Student: What is the target, and where does the binder sit?

Tutor: It is a surface-adhesin protein E-like domain-containing protein from Cyanophyceae. The binder, a nanobody, lies across several strands and their adjoining loops. All structures and outcomes here are computed predictions, not measurements.

Student: The target sequence is: MLKRLTVVGITVVASALTIPAPAQAEVNLAYVDTNEDGINYYIDLDSITRSGDYVEYIQSANDQTQSWFTVDVMRGNCATGAMQFQLGREYNADGTQTSAYDTPGEITIVPLGSVGETMLNTACNN

The starting nanobody is: QVQLQESGGGLVQPGGSLRLSCAASGTNFKFIAMGWYRQAPGKERELVASIFFNGTPYYAESVEGRFTISRDNVKNTLYLQMNSLKPEDTAMYYCRDIVSDSWGQGTQVTVSS

Predicted structure:
Amino acid sequence: MLKRLTVVGITVVASALTIPAPAQAEVNLAYVDTNEDGINYYIDLDSITRSGDYVEYIQSANDQTQSWFTVDVMRGNCATGAMQFQLGREYNADGTQTSAYDTPGEITIVPLGSVGETMLNTACNN
Amino acid sequence: QVQLQESGGGLVQPGGSLRLSCAASGTNFKFIAMGWYRQAPGKERELVASIFFNGTPYYAESVEGRFTISRDNVKNTLYLQMNSLKPEDTAMYYCRDIVSDSWGQGTQVTVSS
Repeated sequence: MLKRLTVVGITVVASALTIPAPAQAEVNLAYVDTNEDGINYYIDLDSITRSGDYVEYIQSANDQTQSWFTVDVMRGNCATGAMQFQLGREYNADGTQTSAYDTPGEITIVPLGSVGETMLNTACNN
Repeated sequence: QVQLQESGGGLVQPGGSLRLSCAASGTNFKFIAMGWYRQAPGKERELVASIFFNGTPYYAESVEGRFTISRDNVKNTLYLQMNSLKPEDTAMYYCRDIVSDSWGQGTQVTVSS
């Protein structure tokens, strides 16, 4: 990461968002759902790892005009429906990073019928 | 680490065309979003175009309608088709993988009248 991560009033340890890639790197991001605000969600099917009831995966999101996009590492619990953002980045269309977090967010239970439920079910069934 | 190598630059007359290529390789990345940037002498580096993994592009206003970004996800190669070139398009052109913030070494494009 060449750009300095700056967050007012918080010390943030910036790290490159990396995942293993095959030698002929194929993109395996699958569209999952679009929420009521028009935000599209995608899951990296090759990023899915499972340990017991827990799953980790990479998700991406964008708006309808590709004015911004996100990449987030997620952790979910397939037994309870709990979900937690682990780390992530947001970018505007020109590739400028507009936000970042490197510490886990709040644990939430994915609501029934939500995109979060669909994402977690996709990760848990792969 | 991601490695990017541009090619296809050169000298061209105004109104001409060039096609830039960027071969991408690496061990720990999926190339979710990639872009072409350019820097003319004495100027700041600026976005030319970016492209999401699904092919959705974004263009700087100065090149929209003249340039076309595309990608081949099997070959992991990024392209920039540049048509109707103008002297103000003269710059070093760089390929970037946005999420890893990895850059190529650049390829020179010169449009001379």

Numbering runs sequentially along each chain, without an antibody scheme. What does F52Y in CDR2 do?

Tutor: The modelled interface improves. Binder F52 rests against target Y42, N62, Q66 and F69. Tyrosine keeps the N62 and F69 contacts in a shifted pose and adds a hydrogen bond to target S60. This partly polar patch appears to suit a ring carrying a hydroxyl. The variant becomes the current lead.

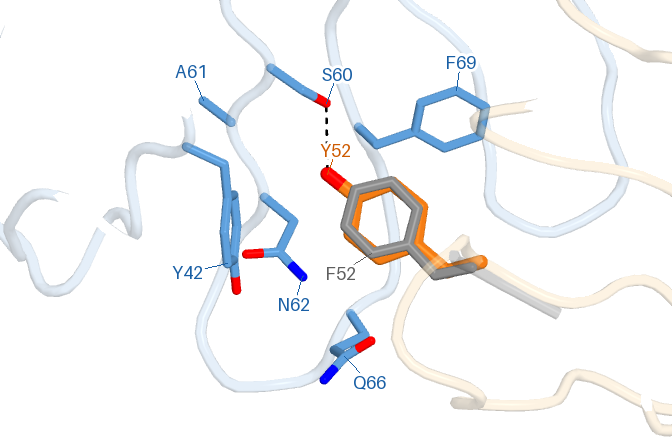
F52Y near target Y42, S60, N62 and F69, with the old side chain gray, the new one orange and target residues blue. Here and below, any dashes link polar atoms that lie close in one sampled model; some don't hold up in repeat predictions, and the text doesn't count them.

Student: What about Y52F/T56F, both in CDR2?

Tutor: The modelled interface deteriorates, so the lead stays. Binder position 52 loses its hydrogen bond to target S60, while F56 still touches target Q66 but cannot hydrogen bond to it as threonine does. Either loss could contribute.

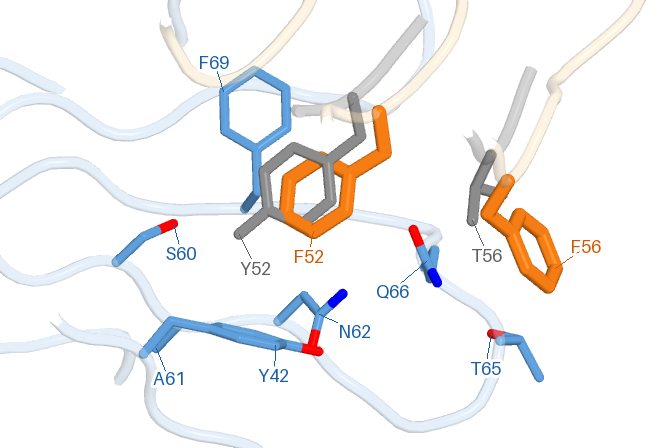
Y52F/T56F beside target S60, N62, Q66 and F69.

Student: And V99I in CDR3?

Tutor: With this substitution the modelled interface deteriorates. Valine contacts target V71 and Y91, and the larger isoleucine also reaches F69. The pose shifts, and binder Y52 gains a hydrogen bond to the backbone of target A61. These added contacts do not explain the decline.

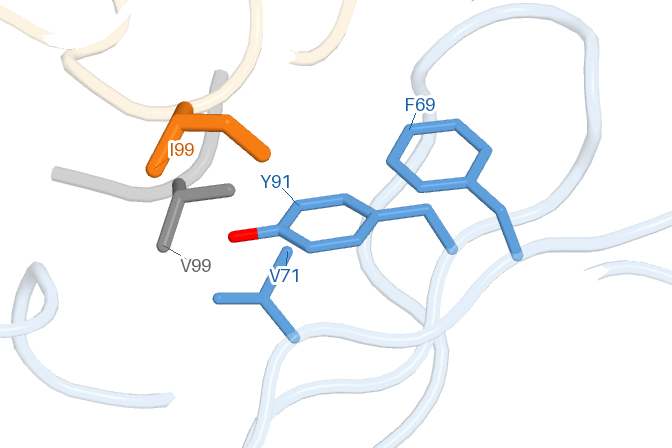
V99I beside target F69, V71 and Y91.

Student: How does Y58E in CDR2 fare?

Tutor: The modelled interface deteriorates sharply. Tyrosine lies against target A93 and D94, whereas the glutamate variant cannot be placed reliably. Removing a ring and bringing negative charge near an aspartate are both plausible causes.

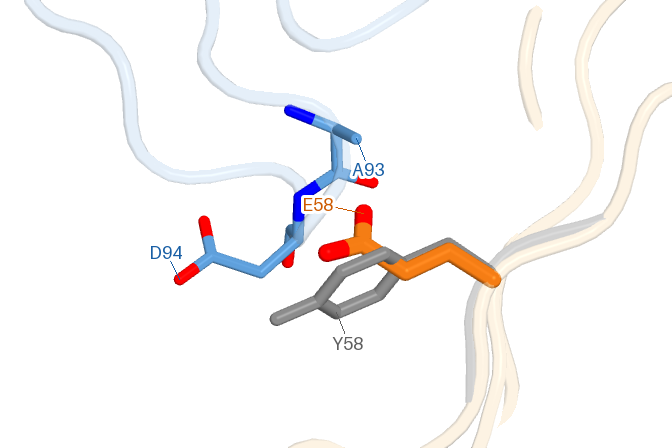
Y58E, laid onto the current lead's pose, beside target A93 and D94.

Student: What happens with I32M in CDR1?

Tutor: Here the modelled interface deteriorates. Methionine keeps isoleucine's contacts with target L29 and V71 and adds S60, while binder N54 gains a hydrogen bond to target Y42. The contacts offer no clear explanation, though a flexible methionine may cost more to hold still than a branched isoleucine.

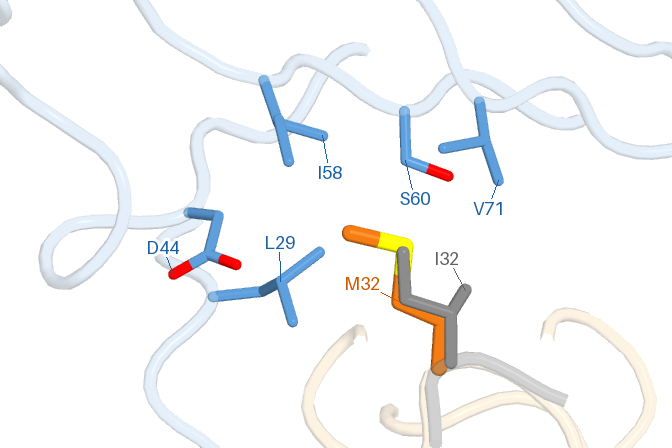
I32M among target L29, S60 and V71.

Student: What does F53W do in CDR2?

Tutor: It makes the modelled interface deteriorate greatly. Phenylalanine sits against a hydrophobic patch of target V27, L29 and Y42. With tryptophan no dependable pose emerges, perhaps because the double ring does not match the space.

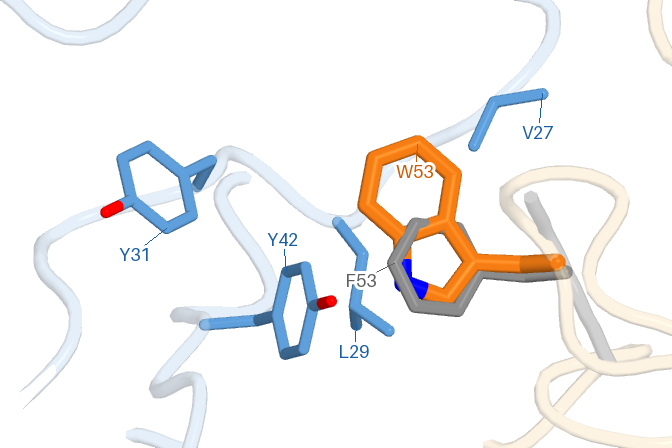
F53W near target V27, L29, Y31 and Y42.

Student: And F53H?

Tutor: Again the modelled interface deteriorates steeply, and the binder's placement is uncertain. Histidine is smaller and more polar than phenylalanine, so excess bulk cannot be the whole story. The patch may need both the right shape and a nonpolar surface.

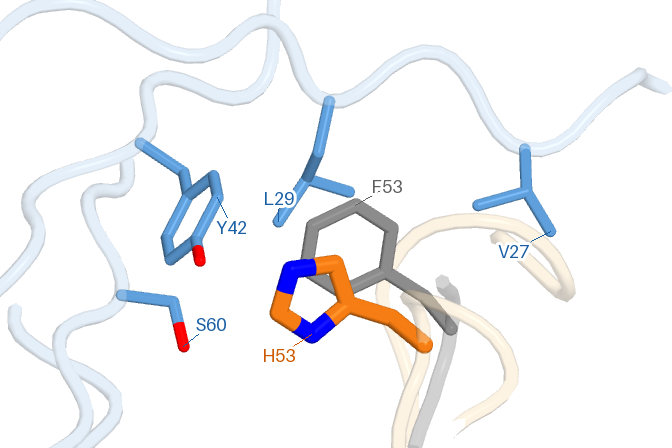
F53H, laid onto the current lead's pose, near target V27, L29 and Y42.

Student: How about F53Y?

Tutor: The modelled interface deteriorates by a wide margin. Tyrosine still touches target V27 and L29 and hydrogen bonds to the L29 backbone, but no longer packs against Y42. The pose shifts, making some contacts elsewhere while separating binder Y58 from target D94 and binder N73 from target V27. Together, these three rounds suggest a close fit around a plain phenyl ring, so F53 stays.

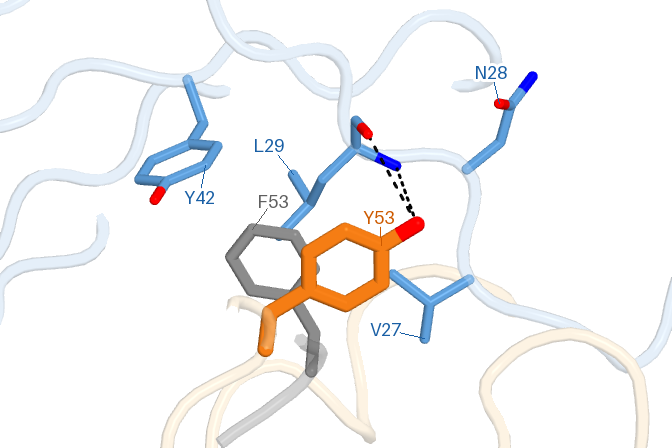
F53Y beside target V27, L29 and Y42.

Student: What comes of F29S in CDR1?

Tutor: The modelled interface improves. Phenylalanine contacts target I58 and V71, while serine has no lasting partner. However, the pose shifts: binder K30 gains a salt bridge with target D44 and binder I98 reaches target F69, although binder Y58 leaves target D94. Removing the ring may let the neighbouring residues settle better. The current lead is now F29S/F52Y.

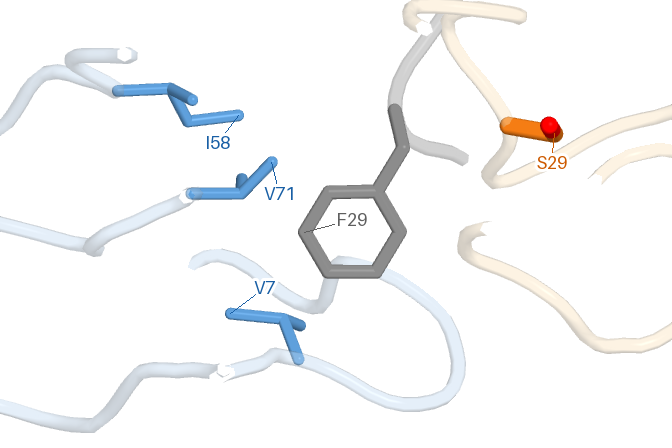
F29S with target V7, I58 and V71.

Student: And R96S in CDR3?

Tutor: In this round the modelled interface deteriorates. Arginine hydrogen bonds to the backbone of target G95, which serine is probably too short to reach. Binder I98 also loses its contact with target F69.

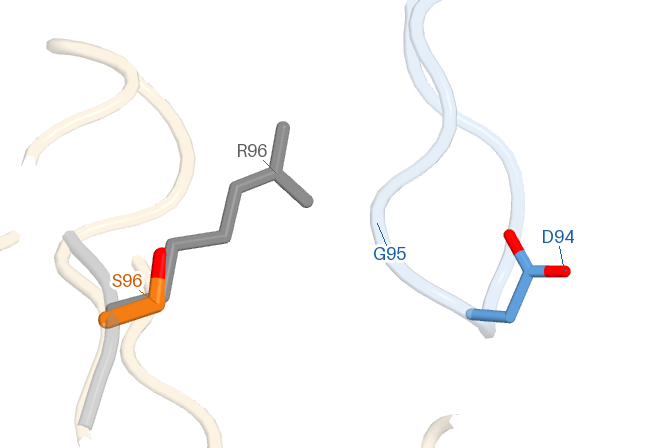
R96S near target D94 and G95.

Student: What about N28G/Y58F, spanning CDR1 and CDR2?

Tutor: The pair improves the modelled interface. Binder N28 only grazes target A21, whereas G28 makes a backbone-to-backbone hydrogen bond with target I19, possibly helped by glycine's flexibility. Binder F58 keeps tyrosine's contact with target A93 without the hydroxyl. Neither substitution can be credited alone, and both join the current lead.

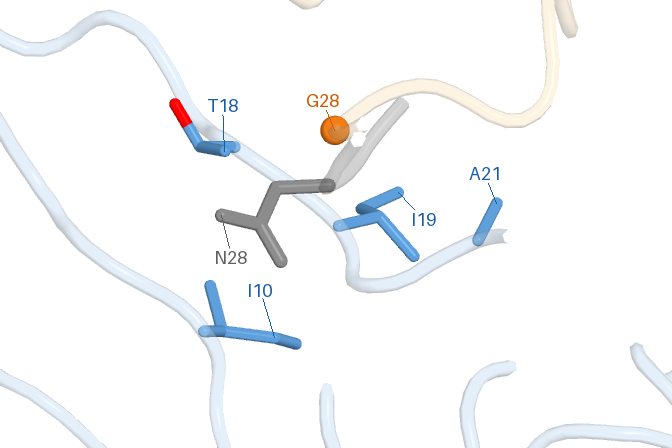
N28G beside target T18, I19 and A21.

Student: How does Y52F/F53I turn out?

Tutor: The modelled interface deteriorates severely, with no trustworthy pose. In the current lead, binder Y52 hydrogen bonds to target S60 and the A61 backbone, and binder F53 covers the hydrophobic patch. The pair removes one residue's hydroxyl and the other's ring, so their effects cannot be separated.

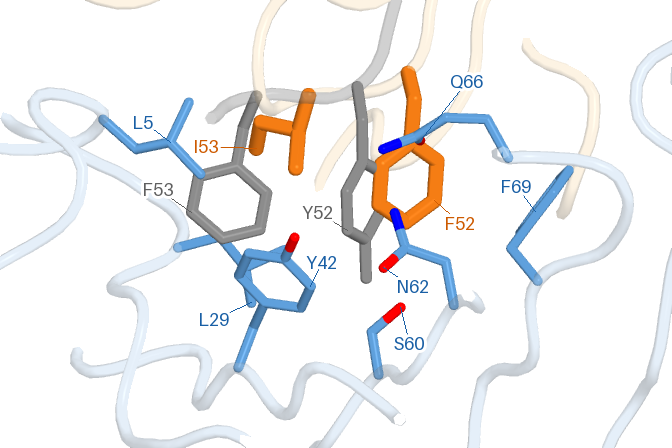
Y52F/F53I among target L29, Y42, S60, N62 and F69.

Student: And Y52F by itself?

Tutor: Even alone, it makes the modelled interface deteriorate sharply. The ring still meets target Y42, N62, Q66 and F69, but the hydrogen bonds to S60 and the A61 backbone vanish. With the same packing partners retained, this is the cleanest sign that the hydroxyl matters.

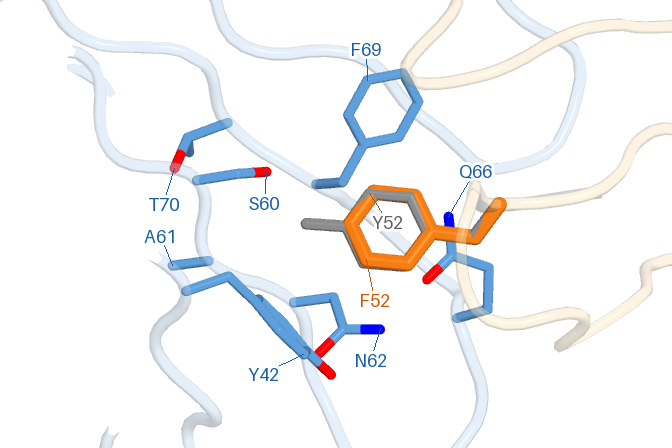
Y52F beside target Y42, S60, A61 and F69.

Student: What does R96N do?

Tutor: The modelled interface deteriorates. Asparagine loses the hydrogen bond to the target G95 backbone and finds no stable replacement. Binder K30 gains one to the target E26 backbone, and binder F58 touches target D94, but these apparently do not compensate. As with serine, polarity seems insufficient without arginine's reach or charge.

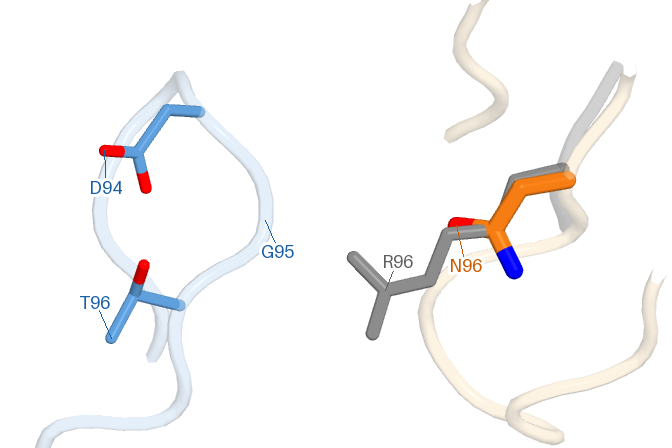
R96N near target D94, G95 and T96.

Student: What about G26S/N54Y, in CDR1 and CDR2?

Tutor: The result is a large deterioration of the modelled interface. Binder G26 only brushes target P22 and A23, while binder N54 hydrogen bonds to target Y42. Neither replacement holds a contact. The pose shifts, and although binder T56 gains a backbone hydrogen bond to target Q66, binder S29 loses its own to target I19, and binder K30 and Y52 lose some packing. Either substitution could be responsible.

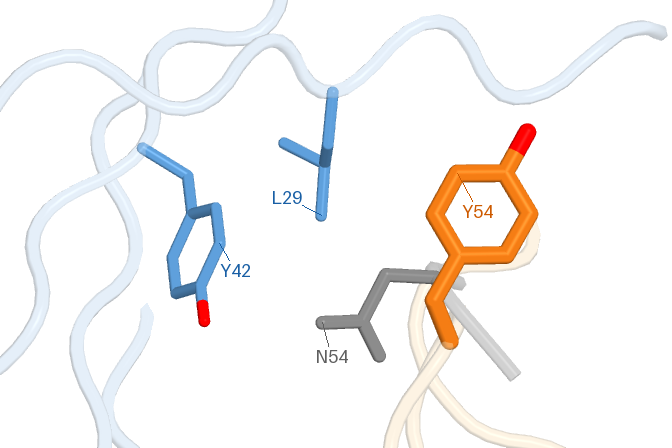
N54Y beside target L29 and Y42.

Student: And P57L/S100T, in CDR2 and CDR3?

Tutor: The modelled interface deteriorates greatly. Binder P57 skims target T65 and Q66, binder S100 skims target A16 and L17, and neither new residue engages steadily. Binder T56 and F58 gain contacts, but binder Y52 loses target Y42 and binder N73 loses target V27. This hardly explains so large a decline, though replacing proline might loosen CDR2.

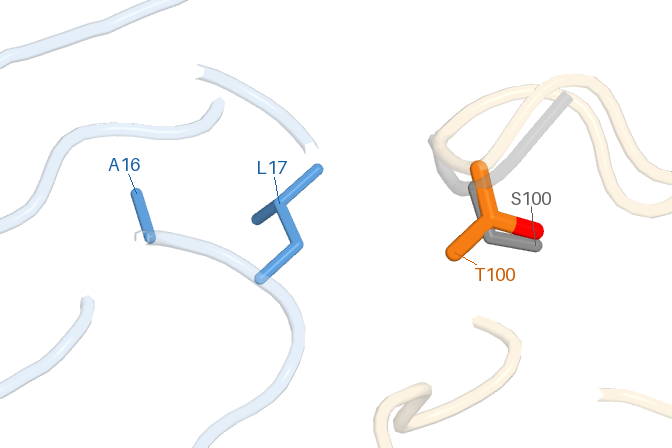
S100T near target A16 and L17.

Student: What happens with G28W/F53Q?

Tutor: Once more the modelled interface deteriorates steeply, and no reliable pose is found. Tryptophan may hinder the backbone pairing of binder G28 with target I19, and glutamine offers a polar amide to the patch of target V27, L29 and Y42. That fits the other results at binder position 53, but neither substitution is isolated.

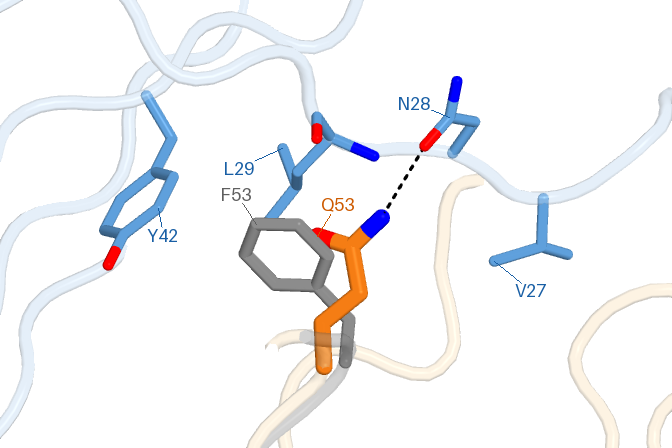
F53Q near target V27, L29 and Y42.

Student: Which design is best overall?

Tutor: It is N28G/F29S/F52Y/Y58F, whose modelled interface is confidently predicted and greatly improved over the start. Its sequence is: QVQLQESGGGLVQPGGSLRLSCAASGTGSKFIAMGWYRQAPGKERELVASIYFNGTPFYAESVEGRFTISRDNVKNTLYLQMNSLKPEDTAMYYCRDIVSDSWGQGTQVTVSS

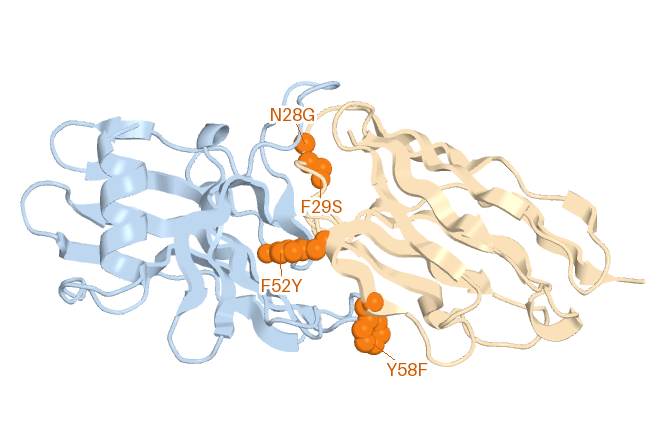
The whole final complex, with the target pale blue, the binder pale orange and the side chains changed by N28G/F29S/F52Y/Y58F as orange spheres.

Student: So what does this target want from a binder?

Tutor: The predictions favor two distinct aromatics in CDR2: tyrosine at 52, hydrogen bonding to target S60 and A61, and phenylalanine at 53, against target V27, L29 and Y42. They also favor a ring at 58 beside target A93.

In CDR1, the favored design has small residues at 28 and 29, whose backbones pair with target I19, while binder K30 forms salt bridges with target D44 and D46. Binder I32 and V99 supply branched hydrophobic side chains, and the long, positive R96 reaches the target G95 backbone.

The predictions argue against replacing binder F53, removing the Y52 hydroxyl, putting glutamate at 58, shortening R96, or using methionine at 32 or isoleucine at 99. Extra contacts alone do not ensure better predicted binding.